# A nanobody against a bacterial polyketide cyclase/dehydrase

The starting design is a nanobody that lies across a strand edge and a neighbouring helical patch of its target, a bacterial polyketide cyclase/dehydrase.

Target: MYPFDISHPIKGKASVEINKPVDEVFRFVGEHFFDNYPKWALEVSEFNLLTGKQVFVGAKAKQIRQDQDEKVESVFEVSEFEPPQKVTLKAVDASFRNTYRFSAKAGQDVTELEYSFEILELEPFMWPFEHSIRTAIEEGAEHTVENIKNLMDEELDCQRLTDRAI

Starting nanobody: QLQLVESGGGLVQPGGSLRLSCEASGSTYRVDSNAWYRQAPGKQRELVAWILREGIADYADSVKGRFTISRDNAKNTVYLQMNSLRPEDTAIYYCAAWTPSGEIGKVHWGKGTPVTVSS

Numbering is sequential along each chain. The binder's CDR1 and CDR3 loops meet the polar edge around target D67 to E70. Binder W98, I104, V107 and W109 cover a hydrophobic surface that includes target F125, M126 and F129. Nothing here has been made or measured, so all structures and outcomes are predictions.

## The polar edge and the loops beside it

Does the T28Q mutant outperform the starting design at binding? No, they are predicted to perform alike. In CDR1, T28 hydrogen-bonds to target Q68, while the longer glutamine only grazes it. That bond seems to matter little here, and the starting design remains the running best.

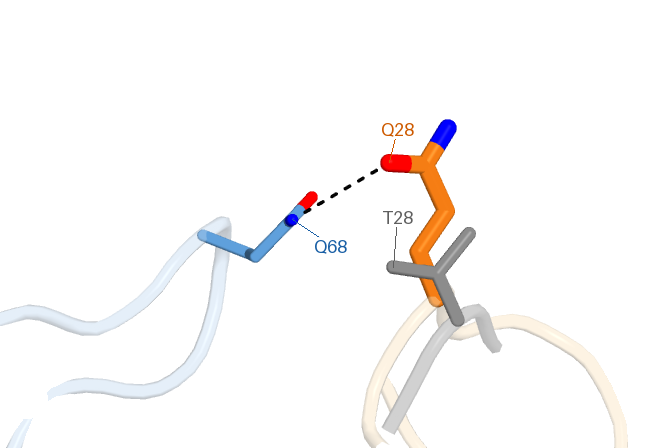
T28Q beside target Q68, with the old side chain gray, the new one orange and the target blue. Only one of the repeated predictions is pictured each time, with dashes for its possible hydrogen bonds; some don't hold up in repeat predictions, and the text doesn't count them.

How do A97V and G102Y together affect the thermodynamic favourability of binding? It is predicted to go down. In CDR3, residue 97 only brushes target F129 either way, while Y102 rests against target E43, which glycine scarcely reaches. The pose shifts, and binder S33 and L52 lose their holds on target S132 and H131. Added bulk may displace the binder, though neither swap is isolated.

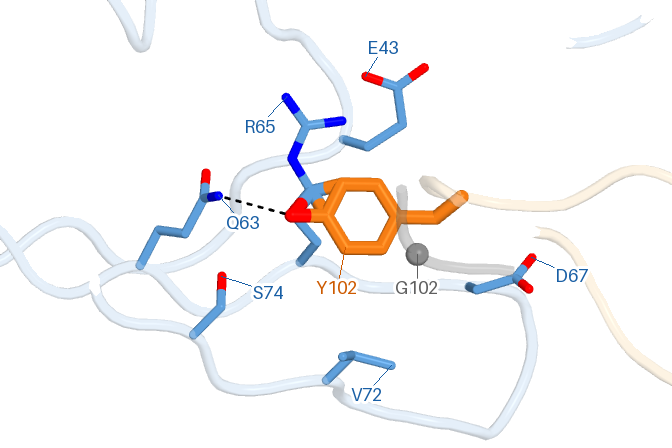
G102Y among target E43, R65, D67 and V72.

With Y29F and Y59I, would you call the result a stronger or weaker binder? Stronger, by prediction, and it becomes the running best. In CDR1, Y29 lies along target Q68, D69 and E70, hydrogen-bonding to Q68 and the E70 backbone. Phenylalanine lacks the hydroxyl and settles against D67 and Q68 without either bond. Residue 59 in CDR2 has no lasting target contact before or after, so the contacts do not explain the gain or show which swap supplies it.

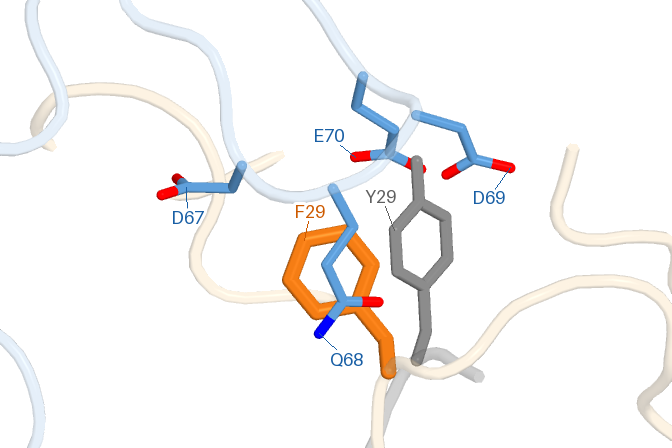
Y29F beside target D67, Q68, D69 and E70.

Would the F29V mutant bind more weakly than the running best, or more strongly? More strongly, the prediction says, so V29 is carried forward with I59. Valine trades the ring's contact with target D67 for E70 and keeps Q68. Binder S27 and S33 gain hydrogen bonds to target D69 and S132, and binder D58 reaches target M1. A compact side chain may let CDR1 sit more snugly.

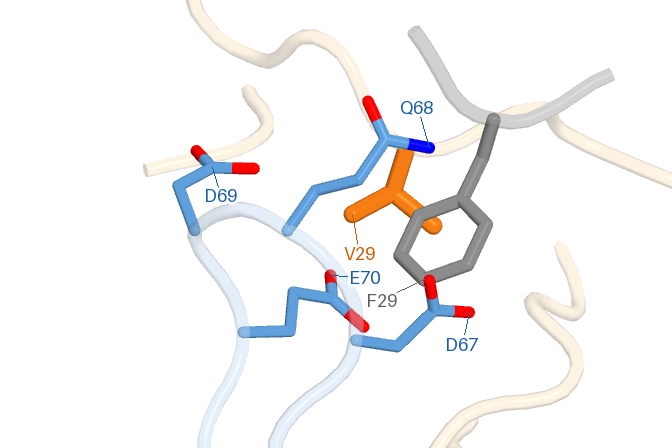
F29V beside target D67, Q68, D69 and E70.

How would binding shift if the binder took on T99R and S101R? It is expected to weaken greatly. Both original CDR3 residues hydrogen-bond to target E70, whereas R99 bonds to target Q68 and R101 lies against D67. Positive charge looks suited to this acidic edge, but arginine may be too long to replace the short hydroxyl side chains.

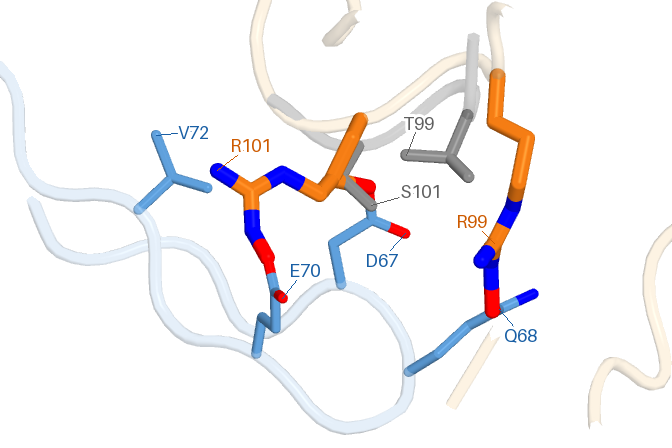
T99R and S101R near target D67, Q68, E70 and V72.

Does the V29Y mutant outperform the running best? No, it is predicted to underperform. Tyrosine hydrogen-bonds to target D67 and keeps contact with Q68, but gives up valine's packing against E70. Binder S27 also loses its bond to target D69, suggesting that the ring unsettles the loop.

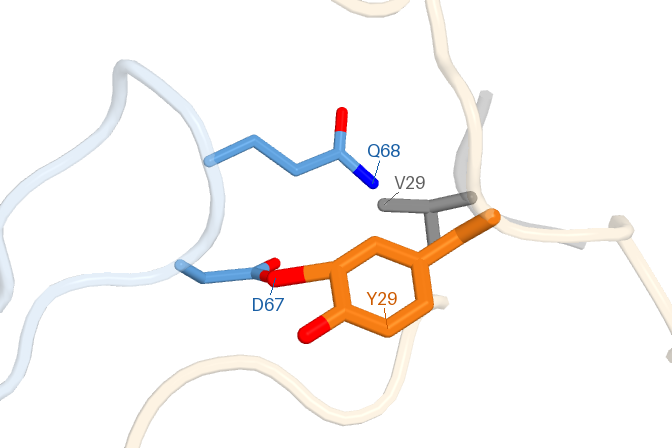
V29Y near target D67 and Q68, with the old binder laid onto the new pose.

What does V29W do to the favourability of binding? The computed favourability goes down. Tryptophan sits against target D67 and Q68 instead of Q68 and E70, and the bond from binder S27 to target D69 again disappears. Valine beats phenylalanine, tyrosine and tryptophan, which points to ring bulk as the difficulty.

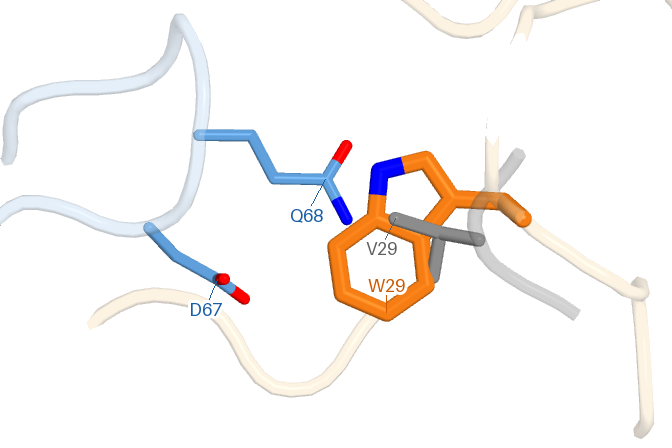
V29W near target D67 and Q68, with the old binder overlaid on the new pose.

## CDR3 and the hydrophobic face

Would A35F with E103N make a stronger or weaker binder? A much weaker one, by prediction. In CDR1, A35 fits against target P128 and F129. In CDR3, E103 hydrogen-bonds to target Q63 and lies against R65, F96 and F117. The mutant cannot be placed reliably, so its contacts are unknown. Phenylalanine may crowd the first site, or the shorter asparagine may fall short at the second.

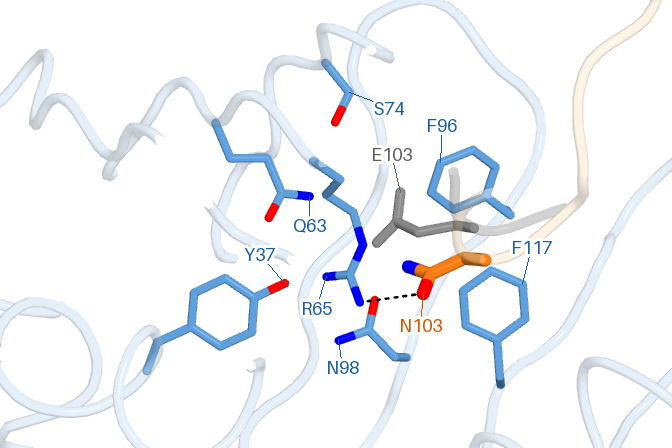
E103N among target Q63, R65, F96 and F117.

Would a mutant with S101K and K106Y bind more weakly or more strongly? Far more weakly, as modelled. K101 replaces serine's hydrogen bond to target E70 with a salt bridge, while binder residue 106 only skims the target either way. Binder V29 loses contact with target E70, and binder A35 with target P128. The new charge pair apparently cannot make up for the altered fit.

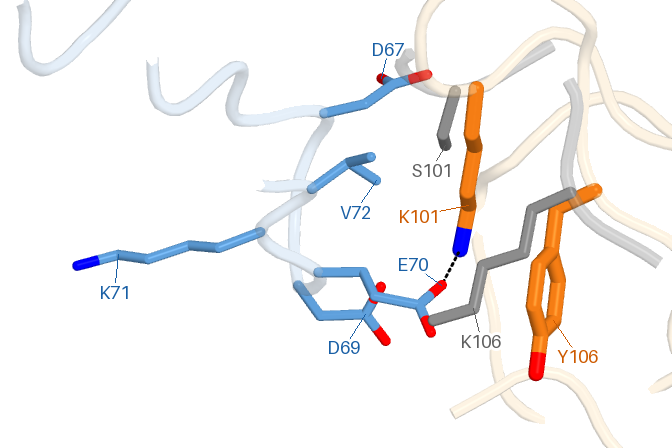
S101K and K106Y near target D67, E70 and K71.

How would binding shift with S101E? It is predicted to weaken. Glutamate touches target D67, loses serine's hydrogen bond to target E70 and brings a negative charge close to that residue. Repulsion probably contributes, but the same binder V29 and A35 contacts vanish as with lysine, so length may matter whatever the charge.

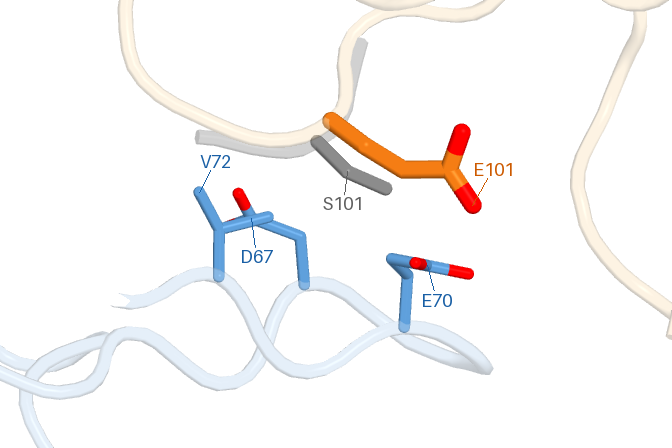
S101E near target D67, E70 and V72.

Does the W98F mutant outperform the running best at binding? No, it is predicted to fall far behind. In CDR3, W98 spans target F129, S132, I133 and A136. The smaller ring no longer reaches A136, and binder I104 loses contact with target M126. Being aromatic is apparently not enough, and this surface seems to need tryptophan's breadth.

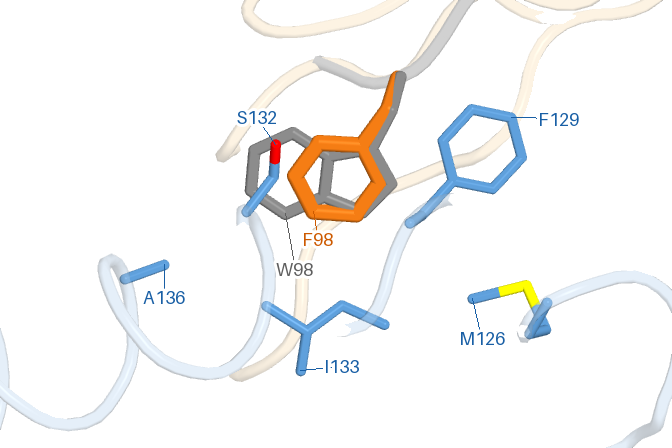
W98F against target M126, F129, S132, I133 and A136.

How is the favourability of binding affected by I59M with S101K? It drops sharply in the prediction. Binder residue 59 loses only a glancing contact with target M1. K101 lies against target D67 and E70 with neither serine's hydrogen bond nor a salt bridge, and binder V29 and A35 again lose packing. The recurring pattern casts suspicion on lysine, though it is not tried alone.

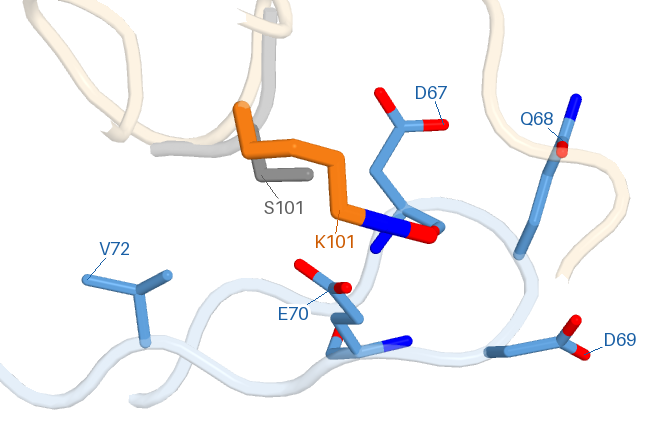
S101K near target D67, Q68, D69, E70 and V72.

Would you call the W98P mutant a stronger or weaker binder? Much weaker, as computed. No dependable pose emerges to compare with tryptophan's spread over target F129, S132, I133 and A136. Proline offers far less surface and restricts the backbone, so it may both uncover the patch and distort CDR3.

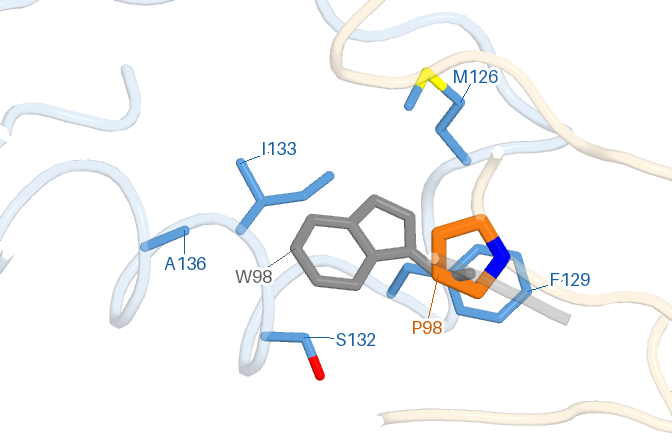
W98P laid onto the earlier design's pose, near target F129, S132, I133 and A136.

## The flanks of the interface

Would the G102L mutant bind more weakly than the running best, or more strongly? More weakly, by prediction. Glycine hardly meets the target, whereas leucine contacts target E43, R65, Q66, D67, E70 and V72 and adds backbone hydrogen bonds to R65 and E70. Meanwhile binder S27, T28 and V29 lose interactions with target D69, Q68 and E70, respectively. The local gain in CDR3 seems to come at CDR1's expense.

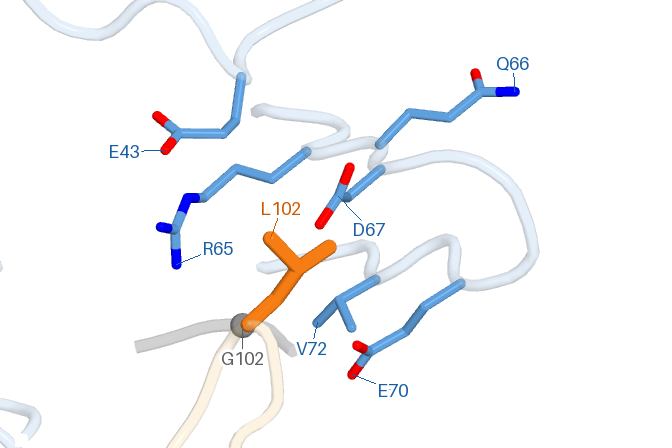
G102L among target E43, R65, Q66, D67, E70 and V72.

How would binding shift if the binder took on D58I and S101K? It is expected to weaken severely. In CDR2, D58 rests against target M1 and hydrogen-bonds to its backbone, a bond that isoleucine's side chain cannot make. S101K removes the hydroxyl that faces target E70. The mutant's placement is too uncertain to show new contacts, and either swap could contribute.

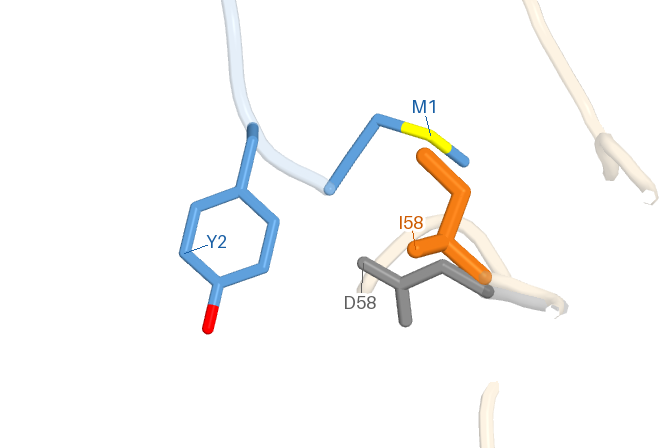
D58I laid onto the earlier design's pose, near target M1 and Y2.

## The whole interface

The best design overall carries Y29V and Y59I, and is predicted to bind better than the start, with a confidently modelled interface.

Final nanobody: QLQLVESGGGLVQPGGSLRLSCEASGSTVRVDSNAWYRQAPGKQRELVAWILREGIADIADSVKGRFTISRDNAKNTVYLQMNSLRPEDTAIYYCAAWTPSGEIGKVHWGKGTPVTVSS

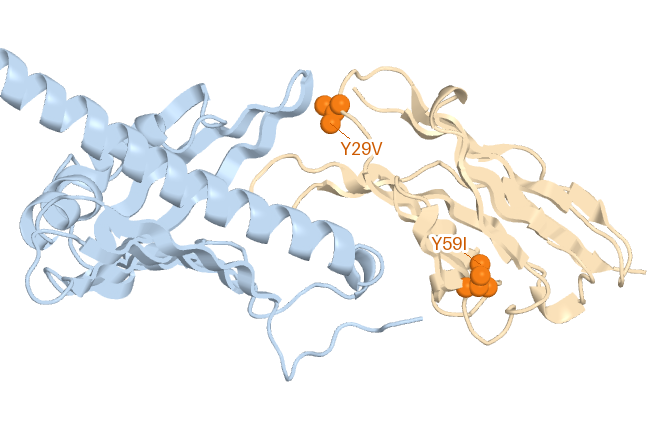
The final complex, with the target pale blue, the binder pale orange and the side chains changed by Y29V and Y59I as orange spheres.

What does this target want from a binder? On the hydrophobic face, the predictions favor a broad tryptophan at binder position 98, covering target F129, I133 and A136. Binder A35, I104, V107 and W109 add nonpolar packing, while binder E103 and D58 bond to target Q63 and M1, though none of these is probed alone.

Along the acidic edge, the predictions favor a compact valine at binder position 29, glycine at 102 and short hydroxyl side chains at 99 and 101 to hydrogen-bond with target E70. They argue against aromatic rings at 29, smaller residues at 98, long charged residues at 101 and bulk at 102, even where such a swap adds contacts of its own.